# Antibody Fv design against a STAS domain-containing protein

The starting design is an antibody Fv that sits across loops and strands of a STAS domain-containing protein from Alphaproteobacteria. All structures and binding effects described here are computed, and none is measured.

Target sequence: MSVHIADDVIRLEGACPVEEAETLLIALQQVPGRSVDISALASAHLAVIQVLFATRPNLVGSCANGFLETFVLPELRKGTG

Starting design: VH: QVQLQQSGADLVRPGASVKLSCTASGFTITNSYIHWVKQRPEQGLEWIGRIYPSNGETKYAPKFQDKATLTADTSSNTAYLQLSSLTSEDTAVYYCGRSGFISSWGQGTTLTVSS VL: DIVMTQSQKLMSTSVGDRVSITCKASQIIESYVAWYQQKPGQSPKPLIYLASNRQTGVPDRFTGSGSGTDFTLTINNVQSDDLADYFCLQILQAPKTFGAGTKLELK

Here is the predicted structure of the unmutated complex.
């Protein structure tokens, strides 16, 4: 399981496939203030990335994936407060 | 830039109620959890509860369930902590904080309950 | 409730030393721990989140480690400015709970 829920934080762990995109969306819609911890994230399907752009949750941590950290996550961080 | 500005120190009588405020700047509280924490010198830090201001959803520590009421006014970007039936045990510094890791803290409000 | 135990209430050290402050959870909390510094008359200052991630602006001589139940805040090359109380917080589940704190003082 790549989406873990702890009170007001969601942790993304390992590879997040397309099947987890709906799970992530539902969790963020149910409790929109949840932070999303990406420190254990290795990769994510485009659908998961699209959920993050649609919901723009507060992101915590840095992931080890250089492509995500360089080209994707900075844009997500601009929209969070 | 992110700041939580709390109301000033307050001196109140036992048995009264008080409402402490926490106003955000640099972000809107609508989309953030706001946490409240009590600090006494000998008893340390105690988490009181949290509110999600957009829908008013709250969660309280059991020991504060009948003492504290969390509310928010999104139009003023302000969260509130109401304490009822005050006793000397309520004399403390109260902090508000932002998000699940409590990454931003207000400056604290000193409440003194004096007989 | 999850109890966070900081077994050392007071630690004495010297400038330049390495100090390790521990925090033990009463049950597995994975990495859902934050660390705070508090100086007299001030609000808590965030140092570490998710057990090992340094908050922005925190010097790299502060490091966090551990997972599961045993967590450590390490201060390398202690400075006089590091005199403060240090406490952990678990955020896995409500009620969120703090350790009782460890006061760091210089000899």
């Amino acid at each position: 399981m790549s989406v873990h829920i702890a009170d007001d934080v969601i942790r993304l762990e390992g590879a997040c496939p397309v099947e987890e995109a709906e799970t992530l969306l539902i969790a963020l819609q149910q409790v929109p203030g949840r932070s999303v911890d990406i420190s254990a994230l290795a990769s994510a399907h485009l659908a998961v990335i699209q959920v993050l752009f649609a919901t723009r949750p507060n992101l915590v941590g840095s992931c080890a994936n250089g492509f995500l950290e360089t080209f994707v996550l900075p844009e997500l961080r601009k929209g969070t407060g | 830039q992110v700041q939580l500005q709390q109301s000033g120190a307050d001196l109140v009588r036992p048995g009264a109620s008080v409402k402490l405020s926490c106003t955000a700047s640099g972000f809107t509280i609508t989309n953030s959890y706001i946490h409240w924490v009590k600090q006494r010198p000998e008893q340390g830090l105690e988490w009181i509860g949290r509110i999600y201001p957009s829908n008013g959803e709250t969660k309280y520590a059991p020991k504060f369930q009948d003492k504290a009421t969390l509310t928010a006014d999104t139009s003023s970007n302000t969260a509130y902590l109401q304490l009822s039936s005050l006793t000397s045990e309520d004399t403390a510094v109260y902090y508000c904080g932002r998000s699940g890791f409590i990454s931003s803290w207000g400056q604290g409000t000193t409440l003194t309950v004096s007989s | 409730d999850i109890v966070m135990t900081q077994s050392q209430k007071l630690m004495s050290t010297s400038v330049g030393d390495r100090v390790s402050i521990t925090c033990k959870a009463s049950q597995i909390i994975e990495s859902y721990v934050a660390w705070y510094q508090q100086k007299p008359g001030q609000s808590p200052k965030p140092l570490i989140y998710l057990a090992s991630n340094r908050q922005t602006g925190v010097p790299d001589r502060f490091t966090g480690s551990g997972s599961g139940t045993d967590f450590t805040l390490t201060i390398n090359n202690v400075q006089s400015d590091d005199l403060a109380d240090y406490f952990c917080l678990q955020i896995l589940q409500a009620p969120k709970t703090f350790g009782a704190g460890t006061k760091l003082e210089l000899k």

Binder residues carry the prefix H: (heavy chain) or L: (light chain), and target residues have none. Numbering is sequential along each chain rather than following an antibody scheme.

The target's acidic Asp7–Asp8 loop forms salt bridges with H:Arg50 and L:Lys96 and a hydrogen bond with H:His35. H:Tyr33 and H:Tyr52 cover the Val31–Gly33 loop. On the strands, L:Tyr32 and L:Leu92 meet Ala6, H:Phe101 and L:Ile91 meet Val9, and L:Leu50 rests against Asp37. L:Tyr49 lies against Val60 and hydrogen-bonds to the Gly61 backbone, while H:Arg98 bonds to that of Gly81.

Each candidate is made from, and compared with, the parent sequence: the best design so far.

## 1. L:p.Glu30Arg

With L:p.Glu30Arg in CDR-L1, the candidate ranks worse. The glutamate only grazes Arg11, and the variant cannot be placed reliably on the target. A positive charge introduced beside Arg11 is a plausible cause.

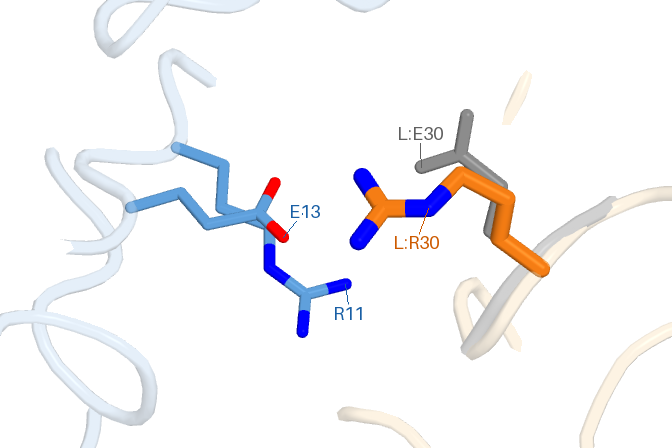
L:p.Glu30Arg is overlaid on the parent pose near Arg11 and Glu13, with the old side chain gray, the new one orange and target residues blue. Each close-up shows one of several predicted models, with close polar atoms joined by dashes; the text goes by what most predictions agree on, which may be fewer bonds.

## 2. H:p.Tyr52Gln

The CDR-H2 substitution H:p.Tyr52Gln is predicted to bind more weakly. Tyrosine lies against Pro32 and Gly33, whereas glutamine yields no dependable pose. In this background, the ring may help seat the Fv.

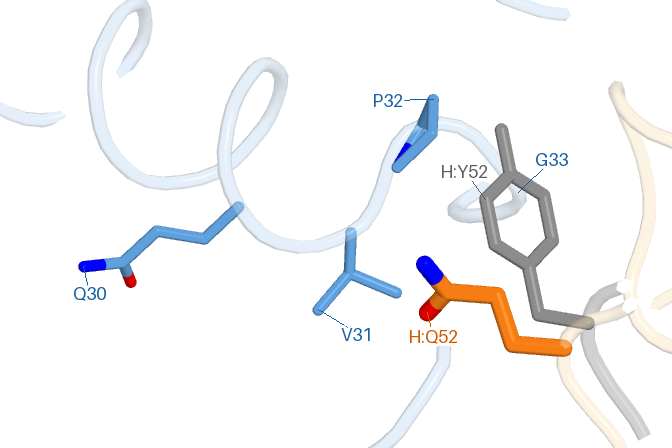
H:p.Tyr52Gln is shown with target residues Gln30 to Gly33.

## 3. H:p.Tyr33Phe

H:p.Tyr33Phe in CDR-H1 leaves computed binding about level, and the parent sequence stays. Without its hydroxyl, the ring keeps Asp8 and Gly33 but loses Val31. H:Arg50 switches its salt bridge from Asp7 to Asp8, and H:His35 gives up its bond to Asp8. The hydroxyl appears dispensable.

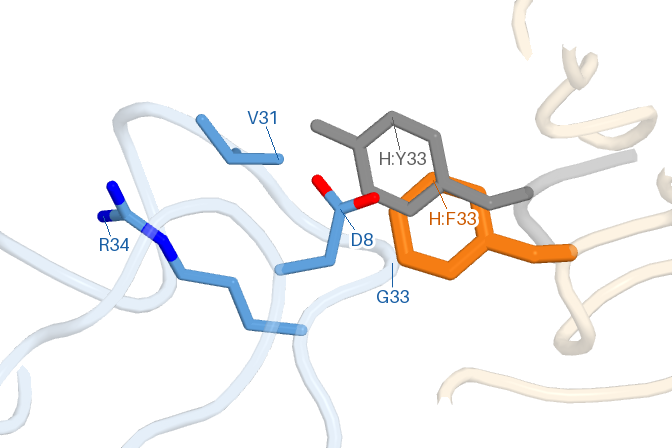
H:p.Tyr33Phe is shown with Asp8, Val31, Gly33 and Arg34.

## 4. L:p.Leu92Phe

The candidate carrying L:p.Leu92Phe in CDR-L3 comes out behind in the prediction. Leucine sits against Ala6, and the phenylalanine variant has no trustworthy pose. A rigid ring may be too bulky beside this strand.

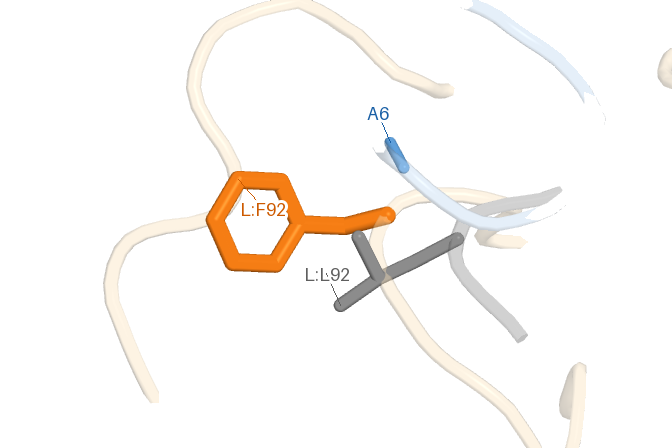
L:p.Leu92Phe is shown beside Ala6.

## 5. H:p.Tyr33Phe and L:p.Ala94Ser

Combining H:p.Tyr33Phe with L:p.Ala94Ser in CDR-L3 sends computed binding sharply up, and both enter the parent sequence. L:Ala94 only brushes Asp7, but serine hydrogen-bonds to it through both side chain and backbone. H:Phe33 keeps the tyrosine's contacts with Asp8, Val31 and Gly33.

H:Arg50 again moves from Asp7 to Asp8, and the H:His35 bond goes. L:Glu30 gains a salt bridge with Arg11, and L:Tyr32 picks up Val9 as H:Phe101 leaves it. Since H:Phe33 alone is neutral in candidate 3, serine makes the difference in this background, probably by giving the Asp7 carboxylate a compact donor.

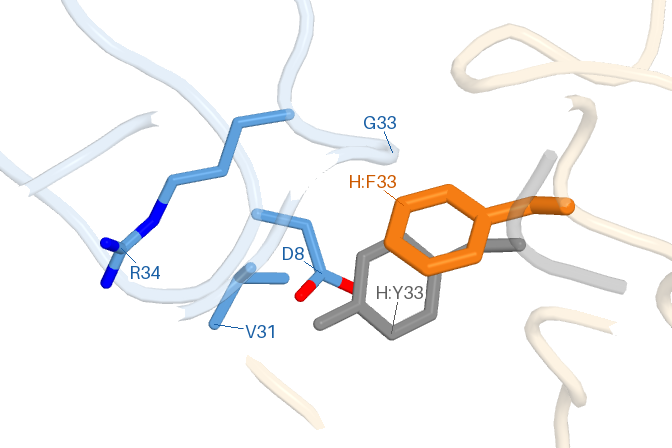
H:p.Tyr33Phe is shown against Asp8, Val31, Gly33 and Arg34.

## 6. H:p.Tyr52Phe

H:p.Tyr52Phe ranks worse than the parent sequence. The ring still covers Pro32 and Gly33, although L:Leu50 loses touch with Val60 elsewhere. The local contacts do not explain the drop.

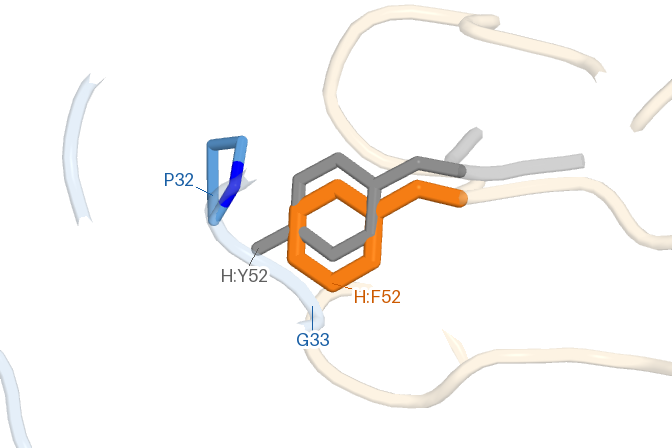
H:p.Tyr52Phe is shown with Pro32 and Gly33.

## 7. H:p.Arg50Tyr

Computed binding goes down with H:p.Arg50Tyr in CDR-H2. The salt bridge with Asp8 gives way to packing and a hydrogen bond at Asp7. H:His35 regains Asp8, and H:Tyr52 trades Pro32 for Val31 and a bond to the Gly33 backbone. H:Phe33 loses Gly33, and H:Phe101 loses Val60. Neutral contacts seem a poor replacement for a positive charge facing this acidic loop.

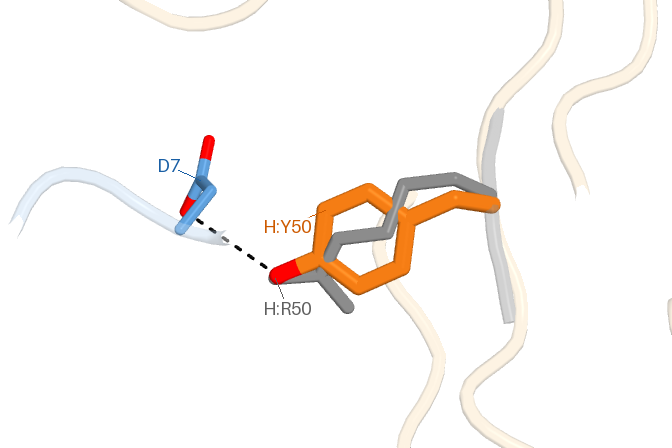
H:p.Arg50Tyr is shown near Asp7, with the parent overlaid on the new pose.

## 8. H:p.Tyr52Arg and L:p.Leu50Ile

Together, H:p.Tyr52Arg and the CDR-L2 substitution L:p.Leu50Ile fall far behind in the prediction. In the parent, the tyrosine covers Pro32 and Gly33 while the leucine spans Asp37 and Val60. The variant finds no reliable placement. Either a charge on the loop or the altered branching of isoleucine could be responsible.

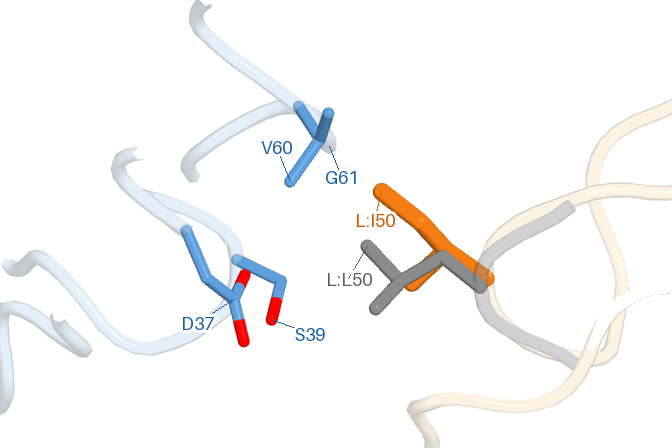
L:p.Leu50Ile is overlaid on the parent pose beside Asp37, Ser39, Val60 and Gly61.

## 9. L:p.Tyr32Lys

L:p.Tyr32Lys in CDR-L1 is predicted to bind much more weakly. Tyrosine lies across Val9 and Asp37 and hydrogen-bonds to the latter. Lysine could in principle pair with Asp37, yet the model gives no dependable pose, suggesting that charge cannot replace the broad ring.

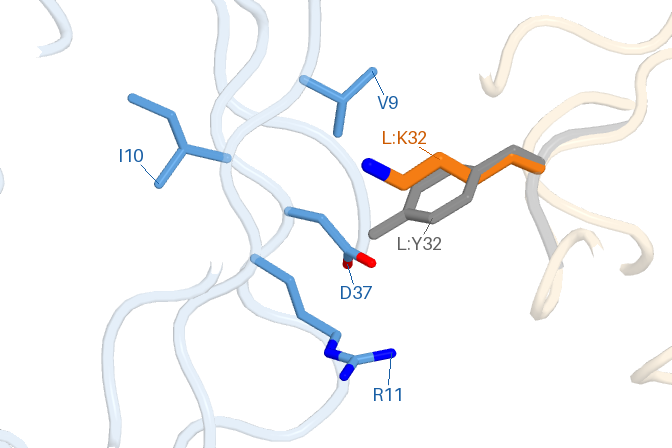
L:p.Tyr32Lys is overlaid on the parent pose near Val9, Ile10, Arg11 and Asp37.

## 10. L:p.Tyr32His

With L:p.Tyr32His, the candidate ranks far worse, and its placement is uncertain. Histidine keeps a ring but is shorter and more polar. It probably cannot both cover Val9 and reach Asp37 as tyrosine does.

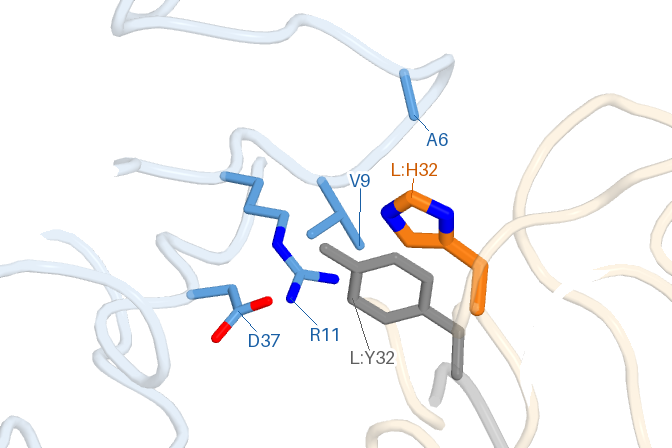
L:p.Tyr32His is shown with Ala6, Val9, Arg11 and Asp37.

## 11. H:p.Arg98His and L:p.Gln93Arg

The pair H:p.Arg98His (CDR-H3) and L:p.Gln93Arg (CDR-L3) comes out behind in the prediction. H:Arg98 by now only skims Gly81, and histidine makes no lasting contact. L:Arg93 stays as marginal to Asp7 as glutamine, forming no salt bridge. L:Leu92 settles against Ala6, but packing is lost between H:Phe101 and Val60 and between L:Tyr32 and Asp37. Those losses may matter, though neither substitution can be singled out.

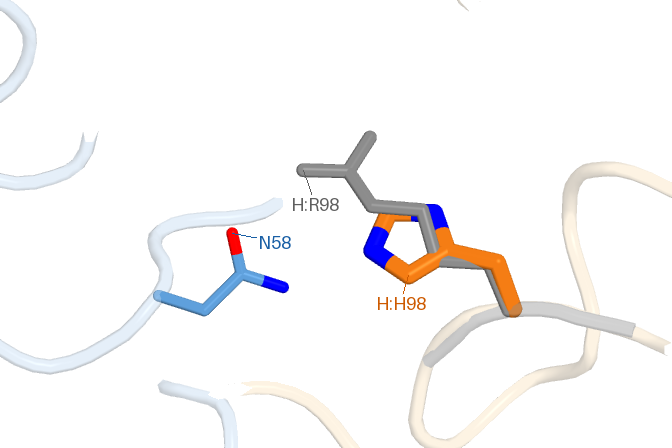
H:p.Arg98His is shown near Asn58, with the parent overlaid on the new pose.

## 12. L:p.Asn53Glu

L:p.Asn53Glu in CDR-L2 is predicted to bind more tightly and joins the parent sequence. Asparagine just brushes Gly61, and glutamate has no persistent target contact, so the contacts leave this gain unexplained.

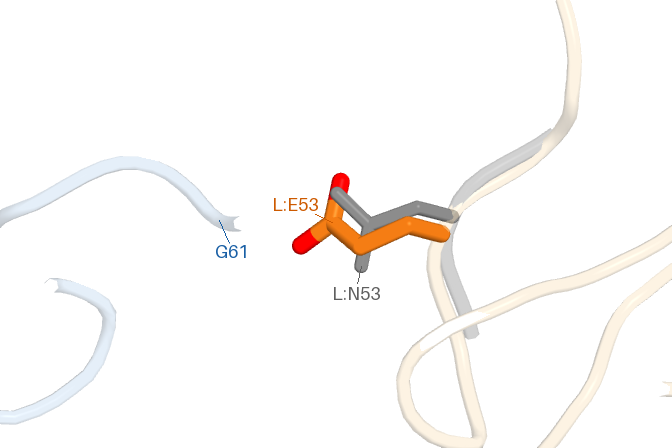
L:p.Asn53Glu is shown near Gly61.

## 13. H:p.Tyr52Asn and L:p.Glu30Trp

Computed binding drops steeply when H:p.Tyr52Asn accompanies L:p.Glu30Trp. Asparagine only skims the Val31–Gly33 loop that tyrosine covers, and tryptophan replaces the Arg11 salt bridge with a glancing contact. The pose shifts, bringing H:Phe33 onto Arg34 and L:Tyr49 onto Val60. Both substituted sites lose interactions, so either could account for the result.

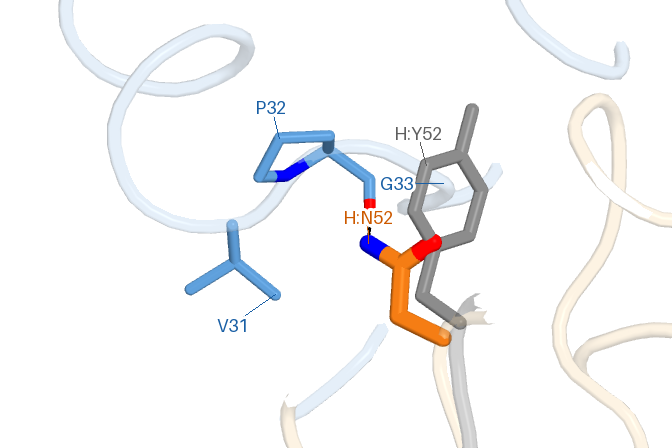
H:p.Tyr52Asn is shown with Val31, Pro32 and Gly33.

## 14. H:p.Tyr52Gln

On the current parent sequence, H:p.Tyr52Gln ranks better and is carried forward. Glutamine keeps the Pro32 contact and exchanges packing at Gly33 for a hydrogen bond to its backbone. H:Asn31 now meets Pro32, H:Phe33 reaches Arg34, and H:Asn55 bonds to the Gln30 backbone, while H:Lys59 loses packing against Asp7.

The same substitution ranks worse in candidate 2, which lacks H:Phe33, L:Ser94 and L:Glu53. Perhaps a flexible amide pays off only once the surrounding interface holds the Fv in place.

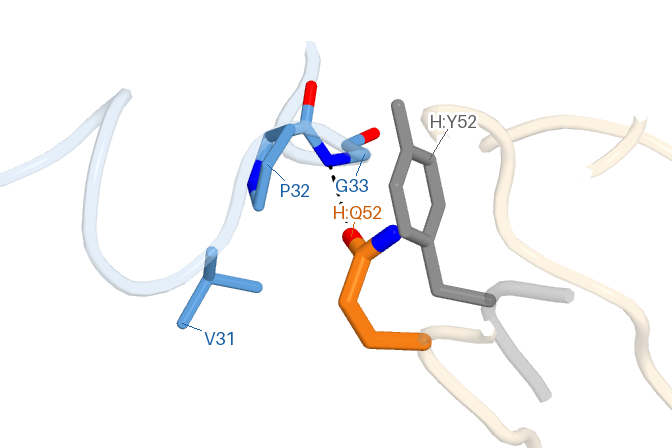
H:p.Tyr52Gln is shown beside Val31, Pro32 and Gly33.

## 15. L:p.Leu92Val

The candidate with L:p.Leu92Val is predicted to bind more weakly. Leucine and valine both make only slight contact with Ala6 and Asp7, so the contacts offer no explanation. Together with candidate 4, this hints that leucine's size suits the position.

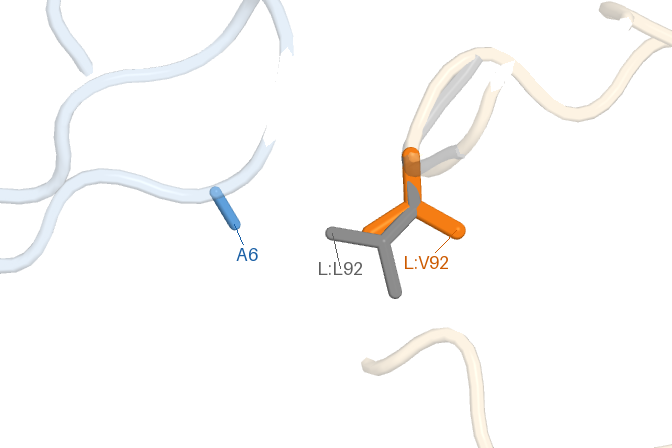
L:p.Leu92Val is shown beside Ala6.

## 16. H:p.Gln52Tyr and L:p.Glu30Arg

H:p.Gln52Tyr with L:p.Glu30Arg ranks far worse. Tyrosine returns to Pro32 and Gly33 without the backbone bond, and the contacts that H:Asn31, H:Phe33 and H:Asn55 gain in candidate 14 disappear. L:Arg30 presses against Arg11, turning a salt bridge into a like-charge encounter. Both probably contribute, as candidates 1 and 14 suggest.

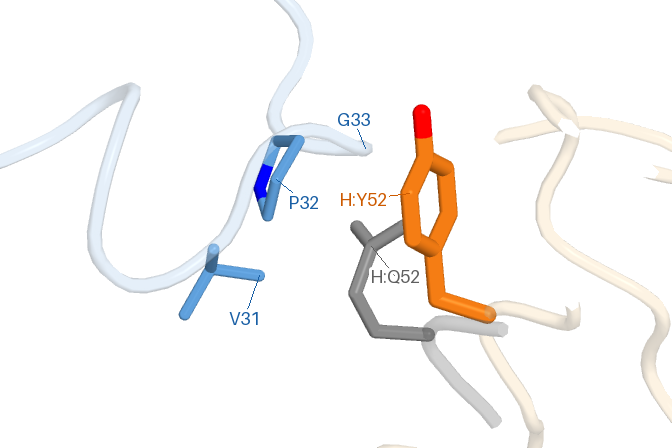
H:p.Gln52Tyr is shown with Val31, Pro32 and Gly33.

## 17. H:p.Phe33His and H:p.Asn55Tyr

Pairing H:p.Phe33His with H:p.Asn55Tyr in CDR-H2 sends computed binding far down. In the parent, phenylalanine touches Asp8, Val31, Gly33 and Arg34, and asparagine bonds to the Gln30 backbone. The variant cannot be positioned reliably. The smaller polar ring at H:33 or the added bulk at H:55 may be the cause, but their effects are not separated.

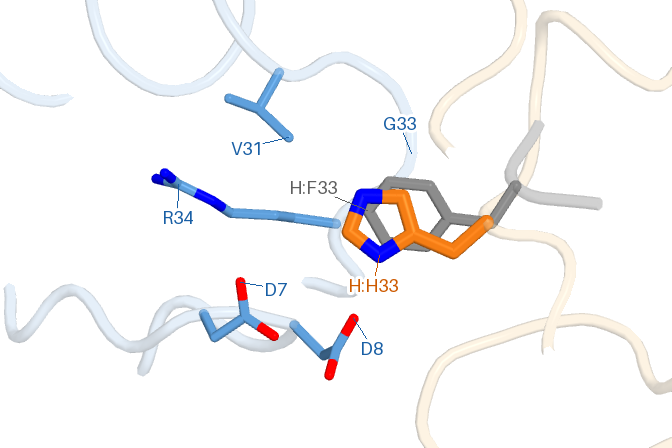
H:p.Phe33His is shown with Asp7, Asp8, Val31, Gly33 and Arg34.

## Final design

Candidate 14 is the best design overall, carrying H:p.Tyr33Phe, H:p.Tyr52Gln, L:p.Asn53Glu and L:p.Ala94Ser. It is predicted to bind much more tightly than the starting design, and its interface is modelled with confidence.

Final sequence: VH: QVQLQQSGADLVRPGASVKLSCTASGFTITNSFIHWVKQRPEQGLEWIGRIQPSNGETKYAPKFQDKATLTADTSSNTAYLQLSSLTSEDTAVYYCGRSGFISSWGQGTTLTVSS VL: DIVMTQSQKLMSTSVGDRVSITCKASQIIESYVAWYQQKPGQSPKPLIYLASERQTGVPDRFTGSGSGTDFTLTINNVQSDDLADYFCLQILQSPKTFGAGTKLELK

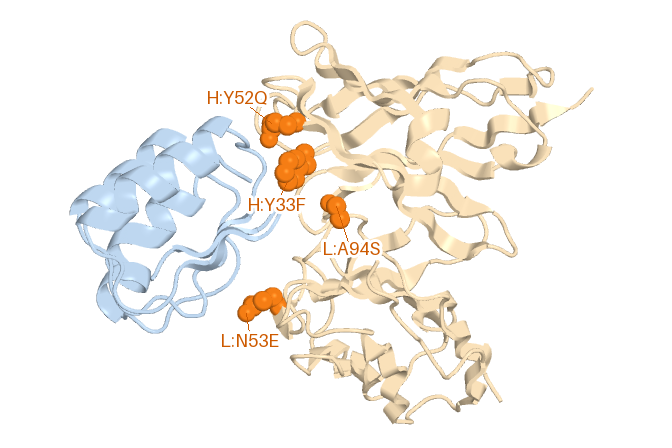
The final complex is shown with the target pale blue, the binder pale orange and the side chains that differ from the start as orange spheres.

## What this target wants from a binder

At the Asp7–Asp8 loop, the predictions favor positive charges and a small donor: H:Arg50, H:Lys59 and L:Lys96 form salt bridges, and L:Ser94 hydrogen-bonds to Asp7. Arg11 is best met by an acid, L:Glu30.

On the strands, they favor L:Tyr32, whose ring and hydroxyl span Val9 and Asp37. L:Leu50, L:Tyr49 and H:Phe101 supply hydrophobic cover for Val60.

Along Gln30–Arg34, they favor a six-membered aromatic ring at H:33 and amides that reach the target backbone, H:Asn55 and H:Gln52, although the glutamine helps only in the later background. L:Glu53 is also favored, with no direct contact to explain it.

The predictions argue against arginine at L:30, tyrosine at H:50, phenylalanine at H:52, lysine or histidine at L:32, and phenylalanine or valine in place of L:Leu92.